# Reading a minibinder interface on a cyanobacterial DUF3122 protein

The starting design is a 91-residue minibinder that lays a helix, two strands and their adjoining loops against a DUF3122 domain-containing protein from Cyanophyceae. The structures and the effects on binding described here may look convincing, but all are computed and none is measured.

Target sequence: MLGFTCPAQARLQEIEEAPEQMVYQSRQAVRDQQNQTWQIIAYQRVKAGQISDPYLRVVGFPGIVRIDAELPLIMSNALGDRFAAPPAFDNLFTDTTHPESHIAQYDLADVIPRLNIAVPLRLEIPSPEKAVINISPSALFEWQNLSRTSQGKTQE

Starting binder sequence: IRYEVPRRLAEEAVRRVEEAARREGLSAEEKEDLGREYFEEGVSELRREAGLNANGLWYVLRFDPKRNEFQIAVYEGERQKPRYIIVLEFR

Structure prediction before any mutation:
């Protein structure tokens, strides 16, 4: 019964954004410890058979939150794992002349192979409020499948 | 996309939350979650109807309990600056 309602697979989107250019993405809305809502978008592009790194976009509400986008995103779990995802801001936006403080992006290439989807992943957003969000195991499963879906598509 | 399109989707989402709230008590978090769900339904329908013009649309939605308002920042494509910010009083 639960297999027909697999939310992780239902939320992993495949979007053709241009001819021979696909985006595979996982989108979640998650609240921090101050009850502020963040949009968390993990995605990976395939263009002309070339697979990009997977990236994570972290978006808070403009004017309410601030992110120090030059600092890495710290990730940890209750099993003692601790990683840092480096910032990737300049590589991904087209309007960088007026940086916005409510958005950041990070490279997940070194994180995804280390994920343990049995436990939630804690993200420490580099912000004055030190916002903390927790990514569910089902969302982490989508992140792992993001990479596998992109690799599978290039074999076809 | 034009401001009137996401604004009307937001107005419909808020109206549906107002209707739900009249039937039962809703916390601020429940209002926000329902509003996001209803708005996402509208955006999903827009993407199906409008195709590529709407595929780059994304947003952040918030319910501000102190002002009793829904606030929605709407973005297009690979731009970090919101194209619109929609503010709707909750009644």
């Amino acid at each position: 019964m639960l297999g027909f309602t697999c939310p992780a697979q239902a939320r992993l989107q495949e979007i053709e954004e241009a001819p021979e250019q696909m985006v595979y993405q996982s989108r979640q809305a998650v609240r921090d410890q101050q009850n502020q809502t963040w949009q968390i978008i993990a995605y990976q592009r395939v263009k002309a058979g070339q697979i990009s790194d997977p990236y994570l976009r972290v978006v808070g509400f403009p004017g309410i939150v601030r992110i120090d986008a030059e600092l890495p995103l710290i990730m940890s779990n209750a099993l003692g794992d601790r990683f840092a995802a480096p910032p990737a801001f300049d590589n991904l936006f087209t309007d960088t002349t007026h940086p916005e403080s409510h958005i950041a992006q990070y490279d997940l290439a070194d994180v995804i192979p280390r994920l343990n989807i049995a436990v939630p992943l804690r993200l420490e957003i580099p912000s004055p409020e030190k916002a903390v969000i927790n990514i569910s195991p089902s969302a982490l499963f989508e992140w792992q499948n993001l990479s596998r879906t992109s690799q599978g598509k290039t074999q076809e | 996309i034009r401001y009137e399109v996401p604004r009307r989707l937001a107005e419909e989402a808020v109206r549906r939350v107002e209707e739900a709230a009249r039937r039962e008590g809703l916390s601020a978090e429940e209002k926000e979650d329902l509003g996001r769900e209803y708005f996402e339904e509208g955006v999903s329908e827009l993407r199906r109807e409008a195709g590529l013009n709407a595929n780059g649309l994304w947003y952040v939605l918030r319910f501000d309990p102190k002002r009793n308002e829904f606030q929605i920042a709407v973005y297009e494509g690979e731009r970090q600056k919101p194209r619109y910010i929609i503010v709707l009083e909750f009644r």

On the binder's second helix, Glu32 and Asp33 form salt bridges with the target's Arg31. The strands cover a largely hydrophobic patch around target Val59 and Phe61, and binder residues 78 to 81 run alongside the target loop containing Thr94 and Asp95.

Each variant is built on the current lead, the best design so far, and compared with it. Residues belong to the binder unless marked as the target's.

## The strands and the loop beyond them

Isoleucine in place of Val60, on the first strand, ranks higher. Valine touches target Val59 and Phe61; isoleucine keeps both and also reaches target Trp38, Gln39 and Gly60. Its extra carbon probably fills spare room while preserving the β-branched shape that suits a strand. Elsewhere, Glu40 gains a salt bridge with target Arg27, and Leu52 settles against target Ala18 and Pro19. This variant becomes the current lead.

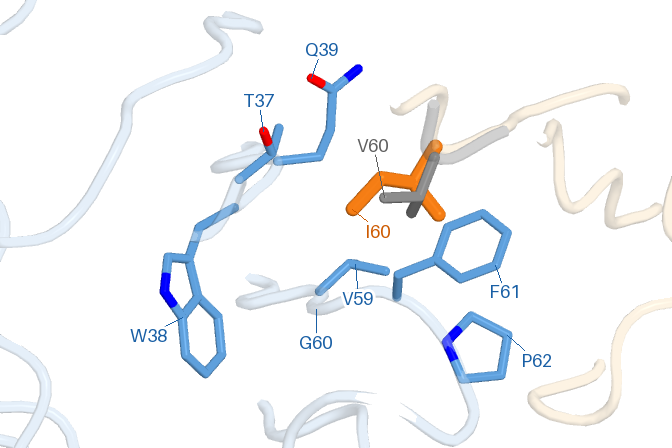
Isoleucine (orange) in place of Val60 (gray), with target residues in blue, including Trp38, Gln39, Val59 and Phe61. Here and below, any dashes link polar atoms that lie close in one sampled model; the text follows the consensus of the predictions, so the two can differ.

Glutamine in place of Gly77, with valine in place of Glu78, ranks lower. In this loop, Gln77 only grazes the target. Val78 keeps a backbone hydrogen bond to target Thr94 but cannot make glutamate's salt bridge with target Arg45. The lost charge is a plausible cause, though giving up a flexible glycine could also matter.

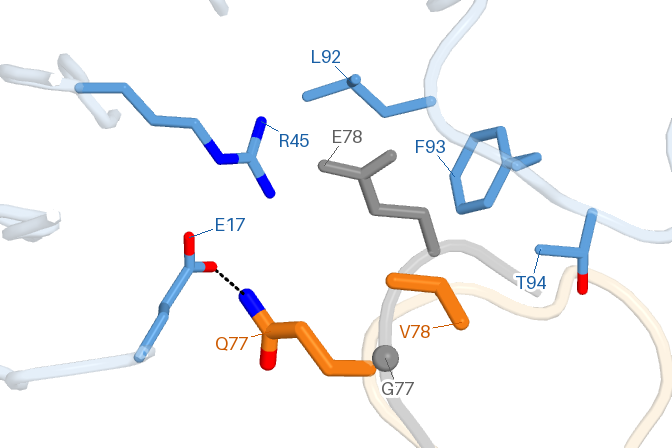
Gln77 and Val78 in place of glycine and glutamate, near target Glu17, Arg45 and Thr94.

On the second strand, phenylalanine in place of Tyr75 is predicted to be damaging. The ring still lies against target Ile103 and now meets target Val59 and His102, but without the hydroxyl its hydrogen bond to His102 disappears. The added packing apparently does not repay that polar contact.

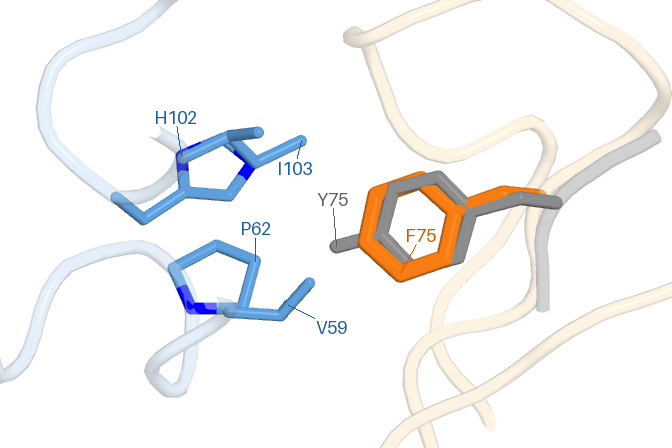
Phenylalanine in place of Tyr75, beside target Val59, His102 and Ile103.

Aspartate in place of Glu30, on the second helix, together with valine in place of Ile60, ranks lower. Position 30 had hardly any contact to lose. Valine withdraws from target Trp38 and Gly60, and Trp58 loses touch with target Ile103. Since Ile60 was favored on its own, undoing it is the likelier cause.

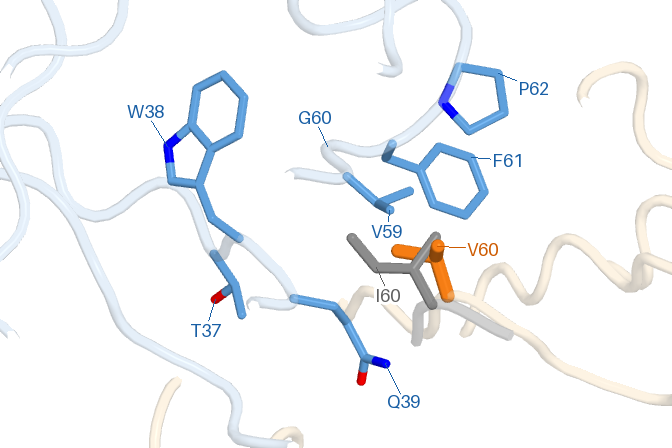
Valine in place of Ile60, near target Trp38, Val59, Gly60 and Phe61.

Isoleucine in place of Leu61 is predicted to be tolerated, with essentially no change in rank. Either side chain merely brushes target Thr37. Neighbors along a strand point in opposite directions, which may explain why this position is less engaged than position 60. The lead keeps leucine.

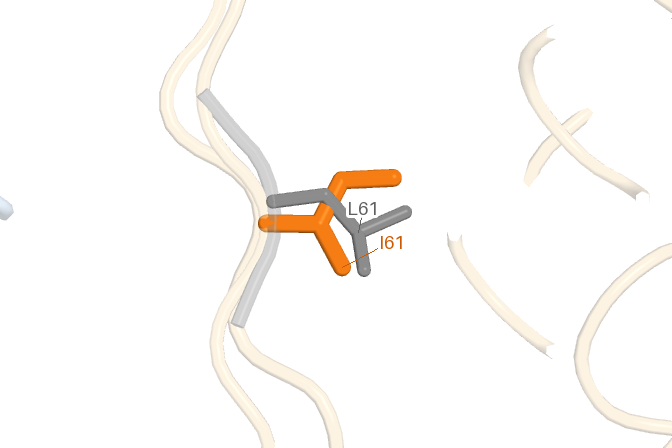
Isoleucine in place of Leu61, with no target residue close enough to be drawn.

The rank also holds about level with tyrosine in place of Trp58 and valine in place of Arg62, both on the first strand. Tyr58 retains target Arg57 and Ile103 while trading target Val59 for Ile41. Val62 stays on target Phe61 but no longer reaches Ile64. Both still cover hydrophobic surface, which may be enough, although opposing effects could cancel. Neither is carried forward.

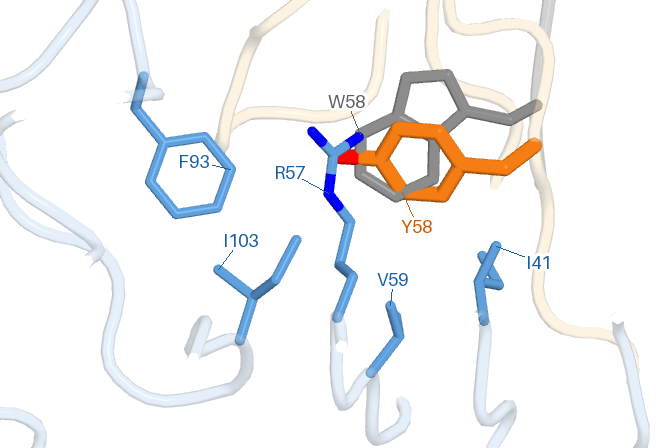
Tyrosine in place of Trp58, among target Ile41, Arg57, Val59 and Ile103.

Serine in place of Leu61, paired with histidine in place of Arg79, ranks lower. Ser61 remains marginal to the interface, and His79 rests against target Asp95 as arginine did, so the contacts explain little. A small polar residue may support the binder's strand less well, or the loop may miss its positive charge near an acidic target residue.

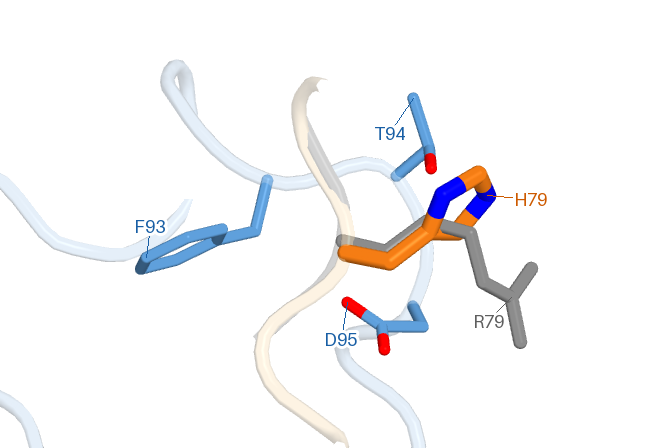
Histidine in place of Arg79, beside target Phe93, Thr94 and Asp95.

## The second helix and its neighbors

Alanine in place of Glu40, combined with tyrosine in place of Gln71, ranks far lower. Alanine gives up both a hydrogen bond to target Gln13 and the salt bridge with target Arg27. On the second strand, Tyr71 lies against target Phe61 just as glutamine did. The lost polar contacts are the most visible explanation, but a cost from the bulkier ring cannot be excluded.

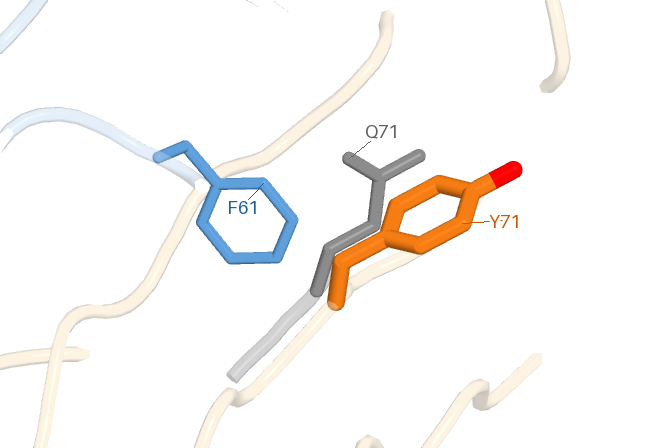
Tyrosine in place of Gln71, next to target Phe61.

Glutamine in place of Glu32 and glycine in place of Leu52 are together predicted to be severely damaging. The neutral amide keeps a hydrogen bond to target Thr37 but loses the salt bridge with target Arg31, even as Glu29 picks one up. In the loop after the helix, glycine abandons leucine's packing along target residues Glu16 to Pro19. Either loss could account for the drop.

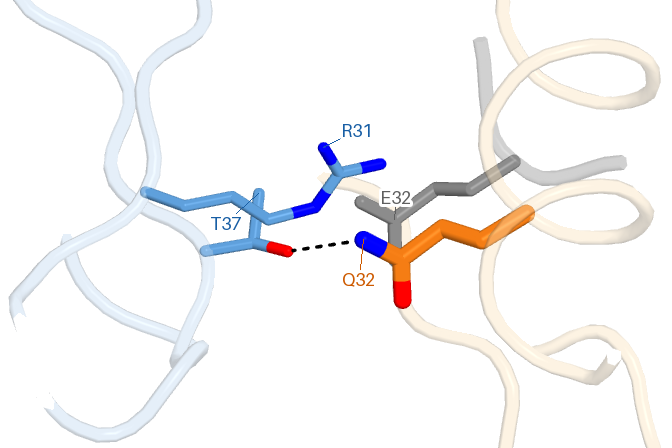
Glutamine in place of Glu32, with target Arg31 and Thr37.

Back on the first strand, tyrosine in place of Ile60 ranks far lower. It adds a hydrogen bond to the backbone of target Thr37 and keeps most of the packing, but leaves target Trp38. Farther away, Glu40 loses its salt bridge with target Arg27, and Leu52 slips off target Ala18. The ring is probably too large to fit without disturbing other contacts. Of the three side chains tried here, the middle-sized one fares best.

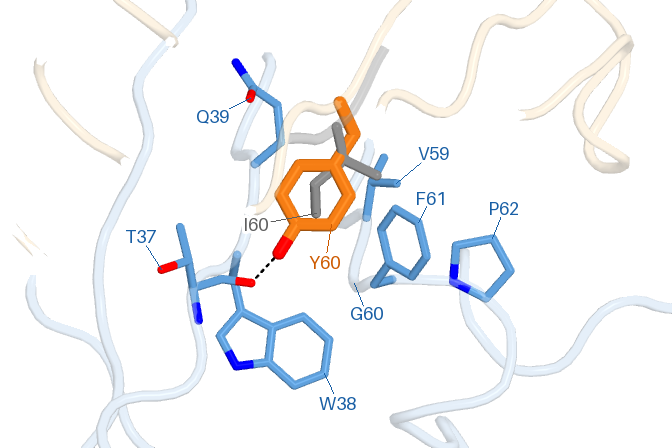
Tyrosine in place of Ile60, near target Thr37, Trp38, Val59 and Phe61.

A variant with phenylalanine in place of Glu30 and threonine in place of Tyr59 ranks lower. Phe30 finds no lasting partner. Tyr59 only skimmed target Arg27 and Gln39, whereas Thr59 makes a backbone hydrogen bond to that glutamine. The direct contacts do not explain the decline, though Leu52's loss of target Glu16 and Ala18 may contribute.

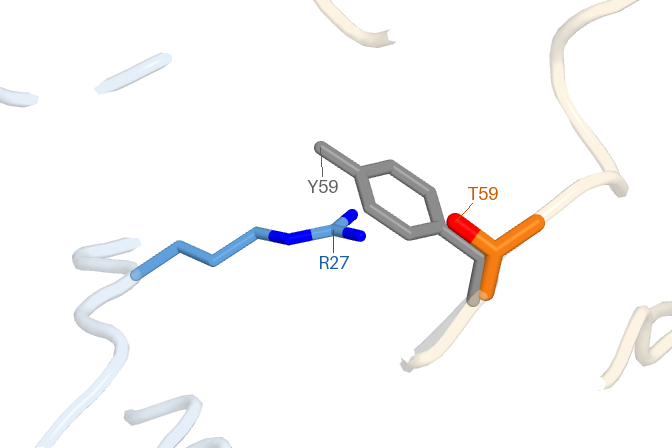
Threonine in place of Tyr59, near target Arg27.

## The charged contacts and the surrounding loops

Tryptophan in place of Asp33, with methionine in place of Glu78, is predicted to be very damaging. Trp33 makes no stable contact, forfeiting the salt bridge with target Arg31. Met78 leaves target Arg45 and Thr94 for target Val23, Tyr43 and Arg57. The whole binder shifts, and Glu29 and Glu32 lose hydrogen bonds too. This suggests that the acidic residues help hold the binder in position.

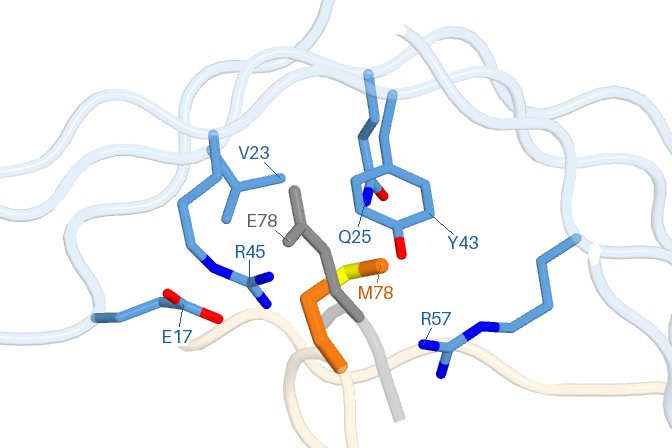
Methionine in place of Glu78, with the old binder laid onto the new pose, near target Val23, Tyr43, Arg45 and Arg57.

Proline in place of Glu24, plus valine in place of Ile60, ranks far lower. Valine again gives up target Trp38 and Gly60, while loop position 24 has no lasting target contact before or after. The drop exceeds that of the earlier return to valine, and the contacts do not say why. Proline may constrain the binder's backbone unfavorably.

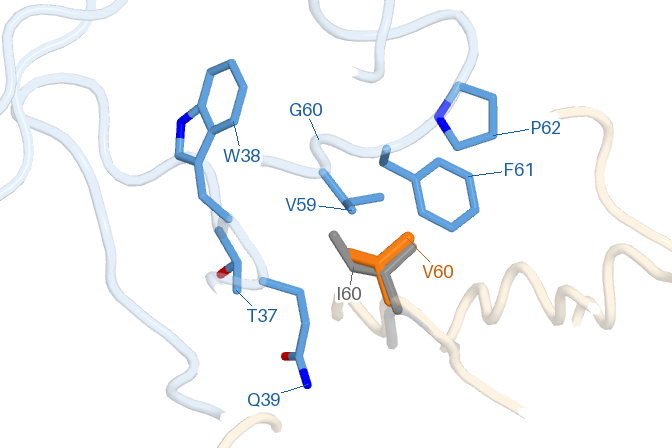
Valine in place of Ile60, facing target Trp38, Gln39, Val59 and Phe61.

With arginine in place of Glu32 and tyrosine in place of Glu78, the design falls far down the ranking. Arg32 sets a positive charge beside target Arg31, where there was a salt bridge, and loses the hydrogen bond to target Thr37. Tyr78 hydrogen-bonds to target Glu17 but surrenders the salt bridge with target Arg45. Both changes remove an acid from a basic site, so they may share the cost.

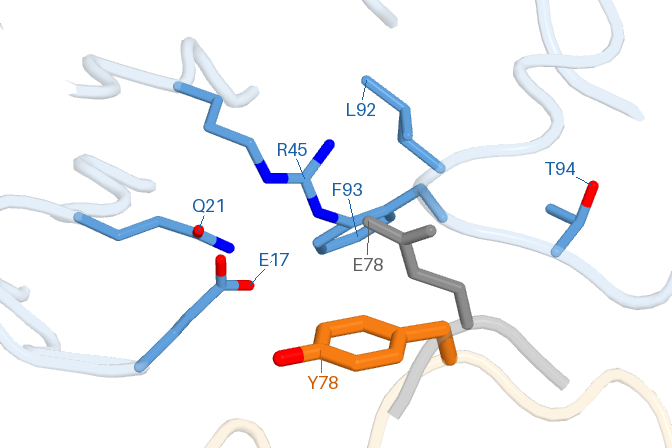
Tyrosine in place of Glu78, near target Glu17, Arg45 and Thr94.

Glutamate in place of Ser44, alongside aspartate in place of Glu78, is predicted to be advantageous. On the helix, Glu44 just grazes target Gln13. Asp78 keeps the backbone bonds to target Thr94, pairs with both target Arg45 and Arg57, and avoids the lead's close approach to the like-charged target Glu17. The shorter acid seems to place its charge better, although it was not tried alone. Both replacements enter the current lead.

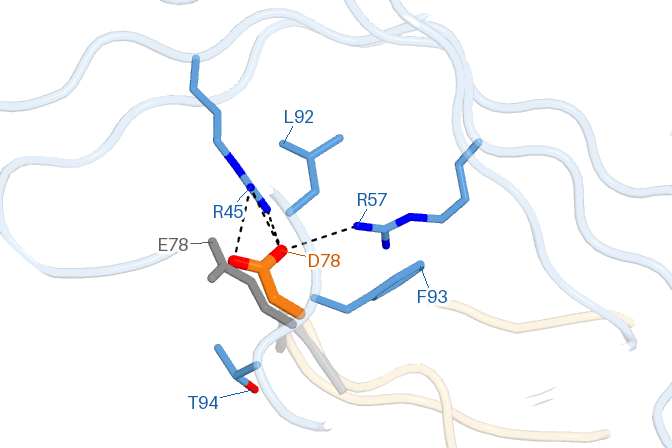
Aspartate in place of Glu78, with target Arg45, Arg57 and Thr94.

Phenylalanine in place of Asn55, with histidine in place of Tyr59, ranks far lower. Loop residue Asn55 lay against target Ile15 and Glu16 and hydrogen-bonded to the latter's backbone; phenylalanine barely reaches Ile15. The binder adopts a different pose, with His59 on target Ile41, Arg57, Val59 and Ile103, much of it previously covered by Trp58. Losing asparagine's hydrogen bond may contribute, but the two effects cannot be separated.

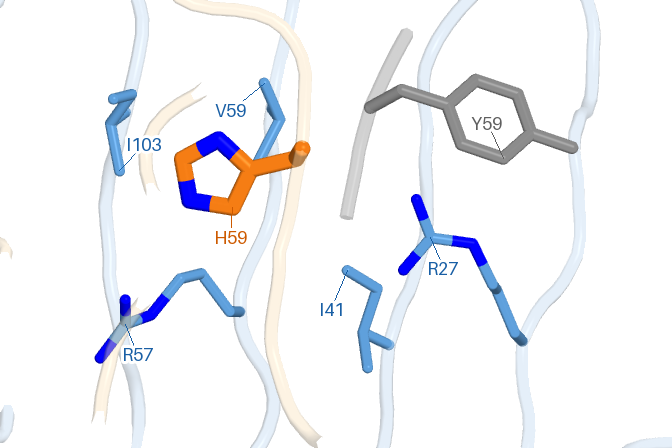
Histidine in place of Tyr59, with target Arg27, Ile41, Arg57, Val59 and Ile103.

## The interface as a whole

The best design carries Glu44, Ile60 and Asp78. It ranks far higher than the start, and its interface is predicted with confidence.

Final binder sequence: IRYEVPRRLAEEAVRRVEEAARREGLSAEEKEDLGREYFEEGVEELRREAGLNANGLWYILRFDPKRNEFQIAVYEGDRQKPRYIIVLEFR

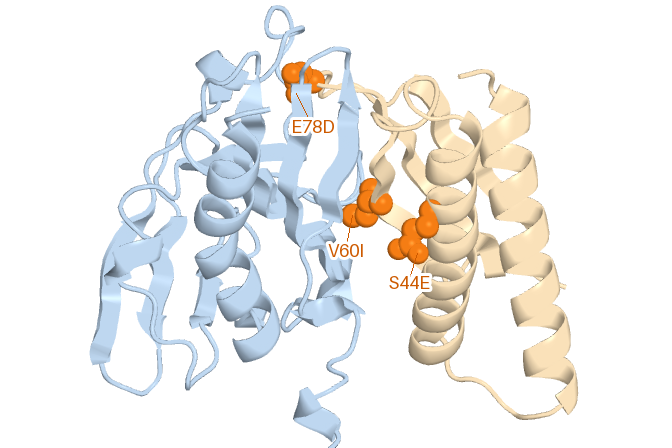
The final complex, with the target pale blue, the binder pale orange and the side chains that differ from the start as orange spheres.

The predictions favor a closely fitted hydrophobic center with well-placed polar contacts around it. The clearest preferences, seen in single replacements, are isoleucine at position 60 against target Trp38, Val59 and Phe61, and tyrosine at 75 with its hydroxyl toward target His102. Positions 58 and 62 appear more flexible in how they cover the hydrophobic surface, and 61 accepts leucine or isoleucine.

Paired replacements suggest, less firmly, that the target's arginines want acids: Glu32 and Asp33 for Arg31, Glu40 for Arg27, and the short Asp78 for Arg45 and Arg57. They also favor keeping Leu52 and Asn55 along the target's stretch from Ile15 to Pro19. The changes to avoid, on these predictions, are neutralizing or reversing those acids, stripping the hydroxyl from Tyr75, and either shrinking position 60 or filling it with a bulky ring.